The target was adenylate kinase from the Terrabacteria group: MSTRARRTASRGGRRSDRVSVVGSTGSGKTTFARELARRLGVLHVELDALNWGPNWTMVPLEVFKERVARAVEGDRWVIDGNYGGRGARELVWSRADTVIWLDPPLPIIFARLFGRAIRRTRTAEELWPGTGNRETYRSQFLSRDSLFWWAFKTHRRRRRELQLILARPEYAHLAVHRFRRPVEAEAWLSREPATAP

The starting minibinder was: MTRKEAQEKLIDMLLSGDSDNPELTYKLLKYFRDKGEITDEEFKEFLSKGGDTFKVYILFNPKRRKAYLEFMEEEFGLE

Predicted starting complex, target first:
Amino acid sequence: MSTRARRTASRGGRRSDRVSVVGSTGSGKTTFARELARRLGVLHVELDALNWGPNWTMVPLEVFKERVARAVEGDRWVIDGNYGGRGARELVWSRADTVIWLDPPLPIIFARLFGRAIRRTRTAEELWPGTGNRETYRSQFLSRDSLFWWAFKTHRRRRRELQLILARPEYAHLAVHRFRRPVEAEAWLSREPATAP
Amino acid sequence: MTRKEAQEKLIDMLLSGDSDNPELTYKLLKYFRDKGEITDEEFKEFLSKGGDTFKVYILFNPKRRKAYLEFMEEEFGLE
């Protein structure tokens, strides 16, 4: 009687075959996408990896677009990336059936980003040996007018823009799941059993 | 663009990751490498781990923020 798509209210759309995972840096999108692909038994593609050729040289736009088009040709996949430029959003969302939007609050994002930076600073003495100005850094991070207010404004603007983009008629075919709390995303992920294969 | 807009752009690039404007992120990393601010190994490491770590790395250091603004002046012109 009840499938995962019962009454369409639980996840939107009954087909989570072609899934786009989006979110800001620090949202956890790659980790989420990897686990989702594993549960679904499908290919996981990182959009950002498609920009780069040998020796980390950025590929021409035409090559990037061809790589994206190939990644979404199949009937079942998970791709993660923010899709801001180089034409990727249109290619991916035209073929996706589902968008997962990981949208945690800014403090969670910054905690993750600062954790990376702090870990790198503590282990990267060889990157900037004793020449850093720690008092200046601490003062800059404590000043709300310079960093946190700009981050807050930018984060709010980007959320609003993405919401508007997803509301466009050409994307009406997408089942959109927006998770503002990591526990909501994990709960959704856990309700996706490995039953397809 | 203004200097304030250029600083907001850095935060915008940080939050978007590399997929929104990978060309600008790549040019910025090259600028820092060509100026001797990062090594070839650091350049590859920042690209392989995504540009977000590099942009946070800039945010920690006033000298790097100045170099970022110099880059933006050369790329776009600042007022």
């Amino acid at each position: 009687m009840s499938t995962r798509a019962r009454r369409t209210a639980s996840r939107g759309g009954r087909r989570s075959d072609r899934v786009s995972v989006v979110g800001s840096t620090g949202s956890g999108k790659t980790t989420f996408a990897r686990e989702l692909a594993r549960r679904l038994g499908v290919l996981h593609v990182e959009l950002d990896a498609l920009n780069w050729g040998p020796n980390w040289t950025m590929v021409p736009l035409e090559v990037f677009k061809e790589r994206v088009a190939r990644a979404v040709e199949g009937d079942r996949w998970v791709i993660d990336g923010n899709y801001g430029g180089r034409g990727a959003r249109e290619l991916v969302w035209s073929r996706a059936d589902t968008v997962i939007w990981l949208d945690p609050p800014l403090p969670i994002i910054f905690a993750r980003l600062f954790g990376r930076a702090i870990r790198r600073t503590r282990t990267a003495e060889e990157l900037w040996p004793g020449t850093g100005n720690r008092e200046t850094y601490r003062s800059q991070f404590l000043s709300r007018d310079s960093l946190f207010w700009w981050a807050f404004k930018t984060h709010r603007r980007r959320r609003r823009e993405l919401q508007l983009i997803l509301a466009r008629p050409e994307y009406a075919h997408l089942a959109v799941h927006r998770f503002r709390r990591p526990v909501e995303a994990e709960a959704w992920l856990s309700r996706e059993p490995a039953t397809a294969p | 663009m203004t200097r304030k807009e250029a600083q907001e752009k850095l935060i915008d690039m940080l939050l978007s990751g590399d997929s929104d404007n990978p060309e600008l992120t790549y040019k910025l990393l090259k600028y820092f490498r060509d100026k001797g601010e990062i090594t070839d190994e650091e350049f590859k490491e920042f690209l392989s781990k995504g540009g977000d770590t590099f942009k946070v790395y800039i945010l920690f250091n006033p000298k790097r923020r100045k170099a970022y603004l110099e880059f933006m002046e050369e790329e776009f012109g600042l007022e």

Every structure and every effect on binding here was computed, and none was measured.

The first design put Y57N+N61V into the binder, whose Y57 had only grazed target L127, and N61 target Y137. Its predicted affinity came out about even with the start, which stayed the baseline. N57 brushed target A117, R120 and T121, and V61 brushed T121, E126 and L127. Trading one set of glancing contacts for another probably changed little.

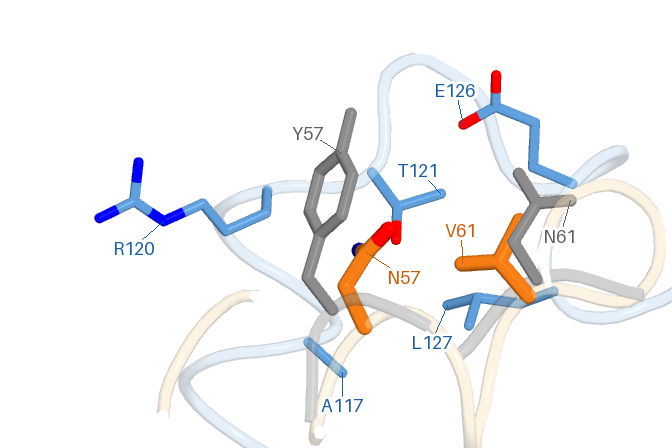
Y57N+N61V near target A117, R120, T121, E126 and L127, with old side chains gray, new ones orange and target residues blue. Here and below, any dashes link polar atoms that lie close in one sampled model; some don't hold up in repeat predictions, and the text doesn't count them.

Next came D18N+P22A. Binder D18 had just reached target D48, while P22 rested on target N51, M58 and R86. The swaps left the modelled hold tighter, and this became the baseline. N18 now sat against target D48 and Y83, whereas A22 made only light contacts. Removing a negative charge beside an aspartate may have helped, though the swaps were not tested separately.

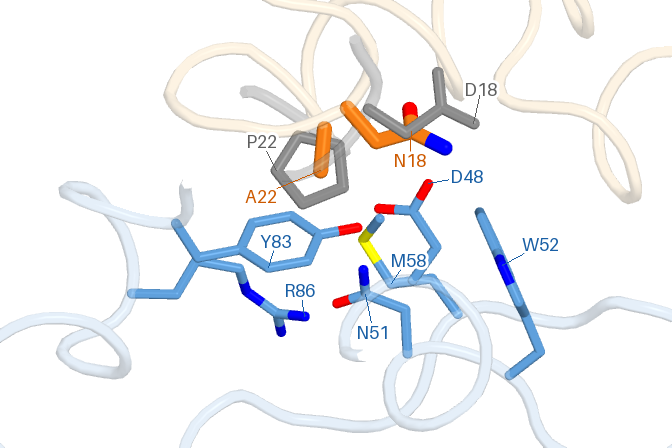
D18N+P22A near target D48, N51, M58, Y83 and R86.

S19I+E23Q changed a loop serine that skimmed target N82, Y83 and G84, and a glutamate lying on target M58. Predicted affinity was far lower than the baseline's. No reliable pose emerged, so there were no new contacts to read. Perhaps a branched, greasy side chain suited that loop poorly.

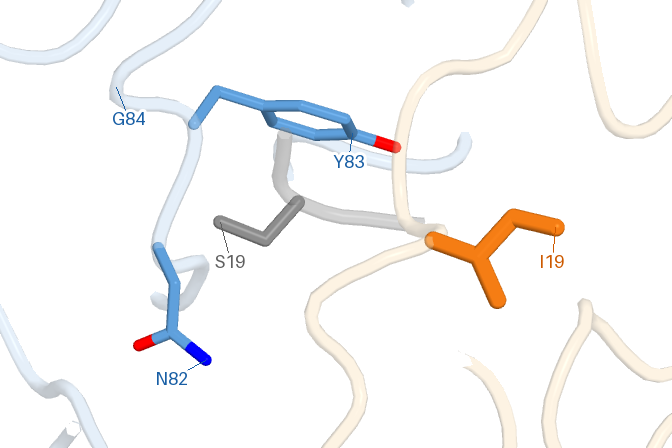
S19I laid onto the earlier pose, beside target N82, Y83 and G84.

Then came L14R+L15S+K49M. Both leucines had hydrogen-bonded through their backbones to target T25, with L14 resting on target L113 and L15 on T154 and H155. Binder K49 had no steady partner. Computed affinity fell far behind the baseline, and the binder could not be placed with confidence. Losing two hydrophobic side chains from the first helix was a plausible cause.

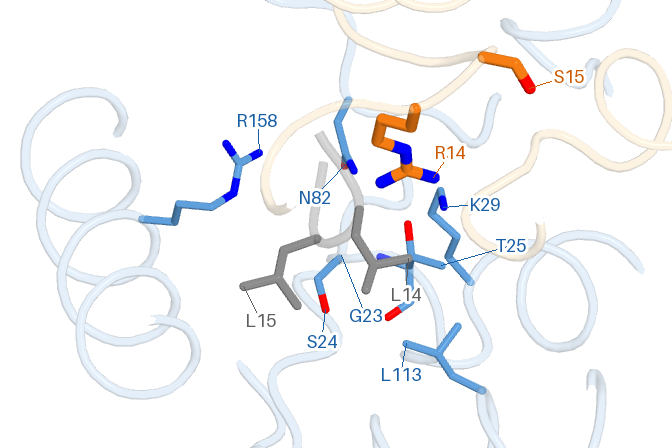
L14R+L15S laid onto the earlier pose, near target T25, L113 and R158.

In D20T+R64K, the old aspartate had lain against target G84 and hydrogen-bonded to the backbone of G85, while the arginine had no lasting contact. The predicted hold was looser than the baseline's. T20 only brushed target N82 and G84, and K64 still had no partner, so the lost loop hydrogen bond seemed the likelier explanation.

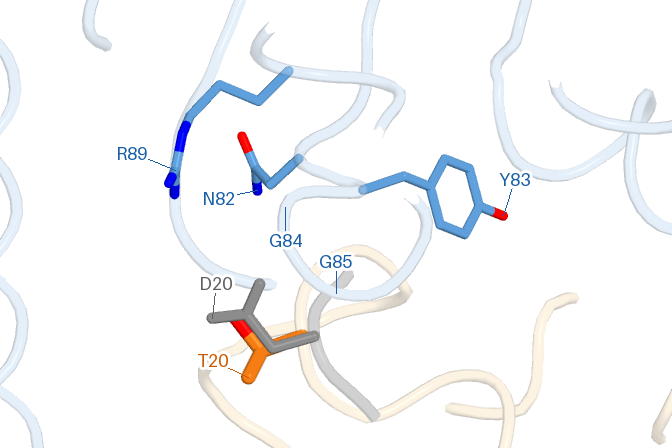
D20T beside target N82, G84 and G85.

E8P+D20S+F60D changed that aspartate again, along with binder E8, which leaned on and hydrogen-bonded to target W150, and F60, which lay on target F114 and W128. Expected affinity was far below the baseline's, with no dependable pose. A proline within a helix, a charge against aromatic rings and the loss of the loop aspartate could each have contributed.

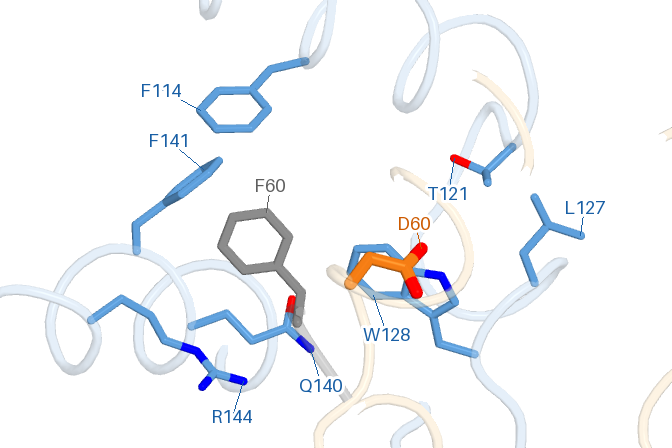
F60D laid onto the earlier pose, near target F114, L127 and W128.

D20Y+F60N revisited the aspartate at target G84 and G85 and the ring on target F114 and W128. Predicted affinity came out far behind the baseline, again without a trustworthy pose. So a large loss did not require the proline, although the shares of binder positions 20 and 60 remained unresolved.

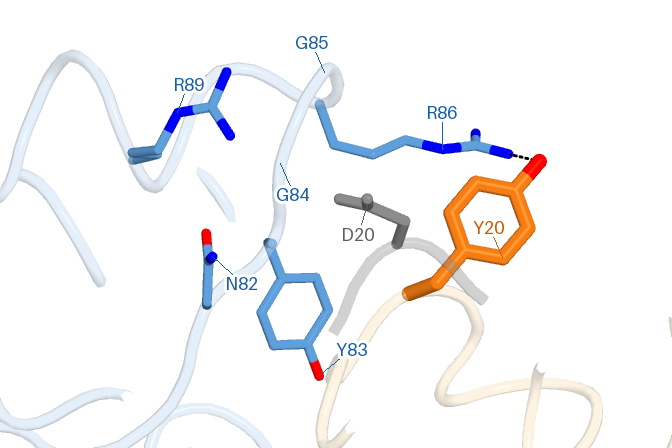
D20Y near target G84, G85, R86 and R89.

E8I+K49I+R64E replaced the glutamate on target W150 and two residues without steady partners. The modelled hold stayed about as it was, and the baseline was kept. I8 still lay on target W150, without the hydrogen bond, and I49 reached target R120. That bond was apparently dispensable, or else the new contacts made up for it.

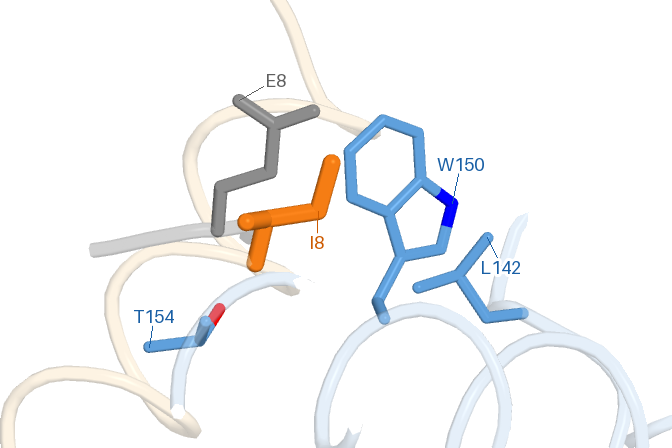
E8I near target L142, W150 and T154.

Next was L15F+E45K+R65P. Binder L15 had rested on target T154 and H155, E45 had formed a salt bridge with target R120, and R65 had lain against target R144. Predicted affinity was much lower than the baseline's. The binder shifted, with F15 now meeting target I109, F110 and A151. K45 put a positive charge beside target R120, and P65 merely grazed target Q140. An oversized ring, charge repulsion and a helix proline were all candidate causes.

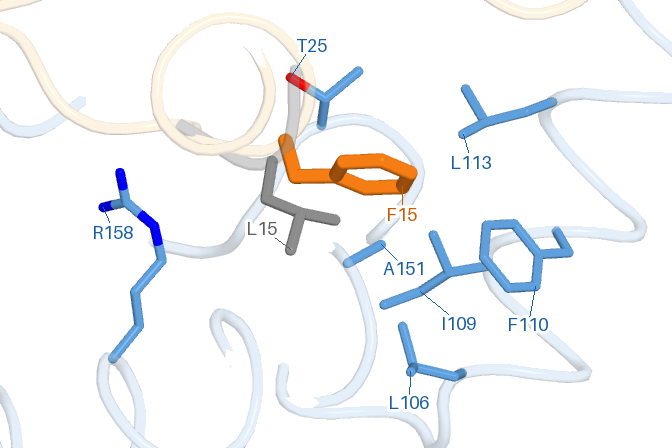
L15F near target T25, I109, F110 and A151.

E8Y+I11L+L15N changed three residues of the first helix, which together had covered target W150, A151, T154 and H155. Computed affinity trailed the baseline by a wide margin. In a shifted pose, all three new side chains touched target W150, and binder G17 lost its backbone hydrogen bond to target T25. The original side chains may have helped seat this helix.

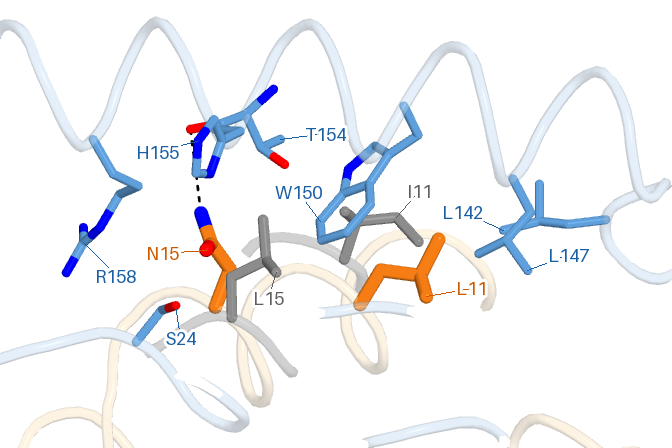
I11L+L15N near target L142, L147, W150 and R158.

In I11N+S19I, the old isoleucine had sat on target W150 and A151, and the serine had skimmed target N82 through G84. The pair left the predicted hold far looser than the baseline's. N11 kept only target W150, while I19 pressed on target D48, N51 and Y83. Putting a polar group on a hydrophobic patch, and a hydrophobic one among polar residues, probably suited neither site.

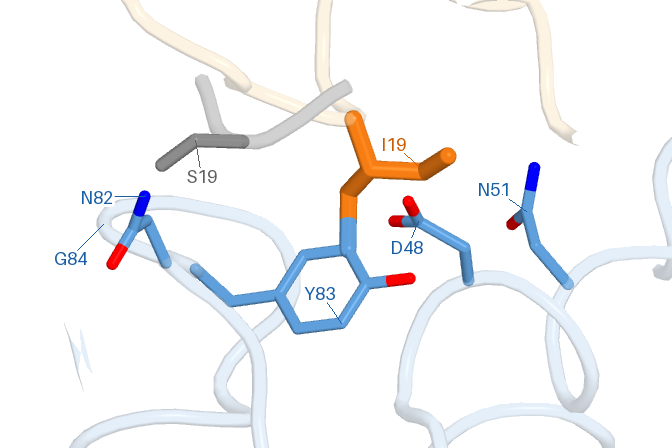
S19I beside target D48, N51 and Y83.

E8F+Y26M changed the glutamate on target W150 and a tyrosine spanning target W52 and M58. Expected affinity was lower than the baseline's. F8 stayed on target W150, but M26 reached only W52, and binder D12 lost its salt bridge to target R158. Since position 8 had tolerated isoleucine, losing the tyrosine ring was a reasonable suspect, though the bulkier F8 could also have mattered.

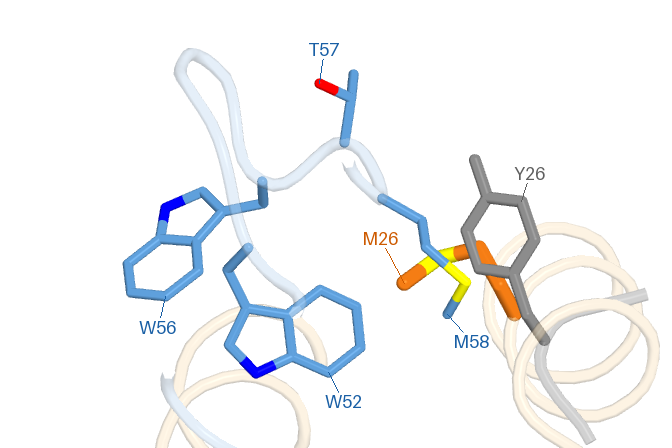
Y26M near target W52, W56, T57 and M58.

D52S+V56I lay in the binder's fourth helix. D52 had touched target T25 and L113 and formed a salt bridge with R116, while V56 rested on target F114. Predicted affinity came out ahead, and both swaps joined the baseline. S52 hydrogen-bonded to target R116, and I56 spread across target L113, F114 and A117. The extra carbon may have filled that hydrophobic surface better while serine preserved a polar link.

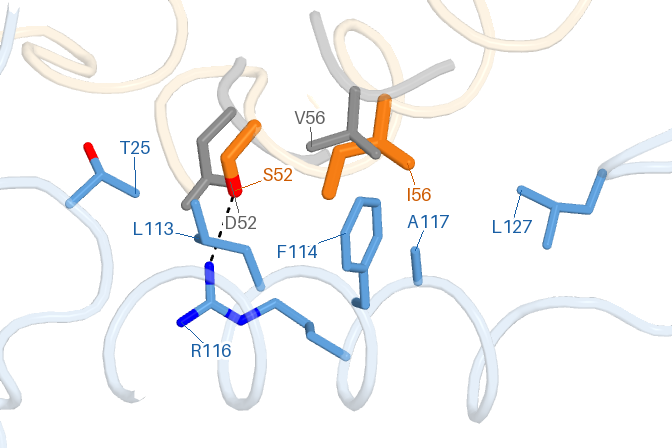
D52S+V56I near target L113, F114, R116 and A117.

Then came I11L+S19A. In this baseline, binder I11 lay on target L147, W150, A151 and T154, and S19 hydrogen-bonded to the backbone of target Y83. The swaps left the modelled hold much looser. L11 no longer reached target T154, and A19 touched target L47 but had no hydroxyl for the hydrogen bond. Either small change in shape or chemistry might have been costly.

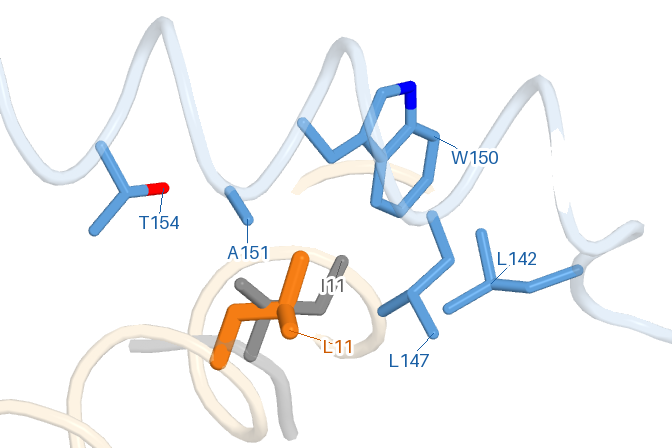
I11L near target L147, W150, A151 and T154.

E8K+N18D reversed a charge lying on target W150 and restored the starting aspartate where asparagine met target Y83. Predicted affinity was lower than the baseline's. Both new residues kept those partners, but binder D20 lost a salt bridge to target R158. Returning a negative charge near target D48 could explain the drop, consistent with the earlier gain from D18N+P22A, although neither design isolated position 18.

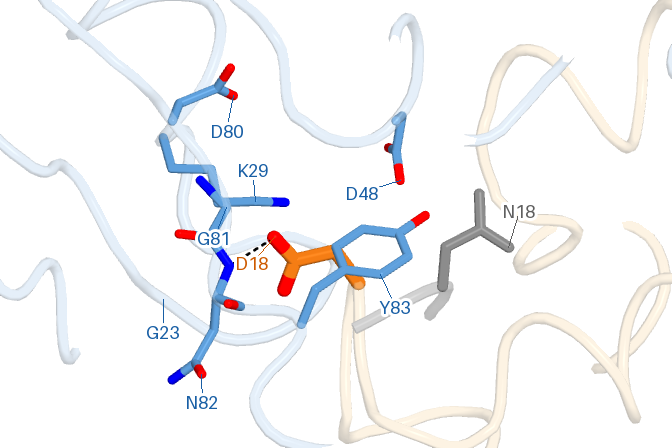
N18D near target K29, D48 and Y83.

In S19D+L47I+R64Y, the old serine and arginine had hydrogen-bonded to the backbones of target Y83 and E126, respectively, and the binder's L47 had lain on target W52 and W56. The predicted hold was tighter than the baseline's, and all three swaps were kept. D19 hydrogen-bonded to the backbone of target N82 and Y83, while its own backbone paired with target G84 and G85. I47 retained both tryptophans, and Y64 only grazed target E126. The richer loop network was the likeliest contributor, though it was not tested alone.

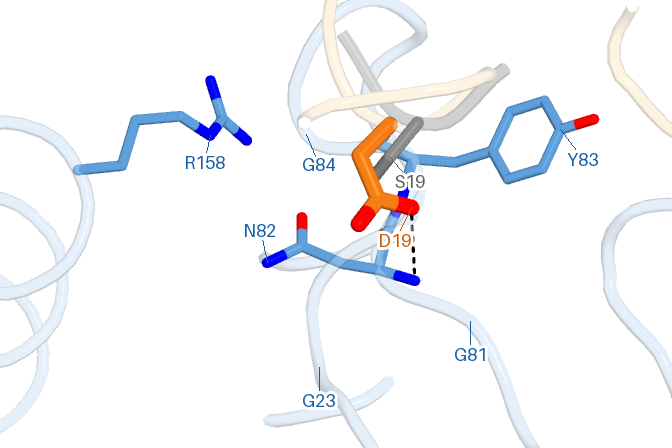
S19D near target N82, Y83, G84 and R158.

That design, D18N+S19D+P22A+L47I+D52S+V56I+R64Y, was the best overall, with a confidently modelled interface and predicted binding far better than the start's. Its sequence was: MTRKEAQEKLIDMLLSGNDDNAELTYKLLKYFRDKGEITDEEFKEFISKGGSTFKIYILFNPKYRKAYLEFMEEEFGLE

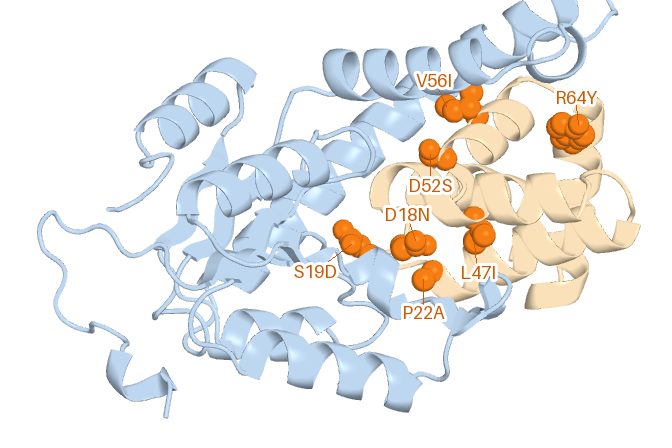
The final complex, with the target pale blue, the binder pale orange and side chains that differ from the start as orange spheres.

So what did this target want? Swaps always came in groups, which makes each preference an inference. The predictions favored aliphatic side chains of particular shapes on the binder's first helix: I11 against target L147, W150, A151 and T154, L14 against F110 and L113, and L15 against T154 and H155. In the following loop they favored polar side chains, with neutral N18 beside target D48, D19 bonding to the target backbone from N82 to G85, and D20 pairing with target R158.

Elsewhere, they favored binder Y26 and I47 on the target patch around W52, I56 and F60 on target F114, a hydrogen-bonding S52 at target R116, and acidic E45 facing target R120. Binder positions 49 and 64 looked more forgiving. The predictions argued against reshaping binder positions 11 and 15 or making them polar, placing hydrophobic residues at 19, giving up the aspartate at 20 or the rings at 26 and 60, introducing prolines into helices, and setting like charges beside target D48 or R120.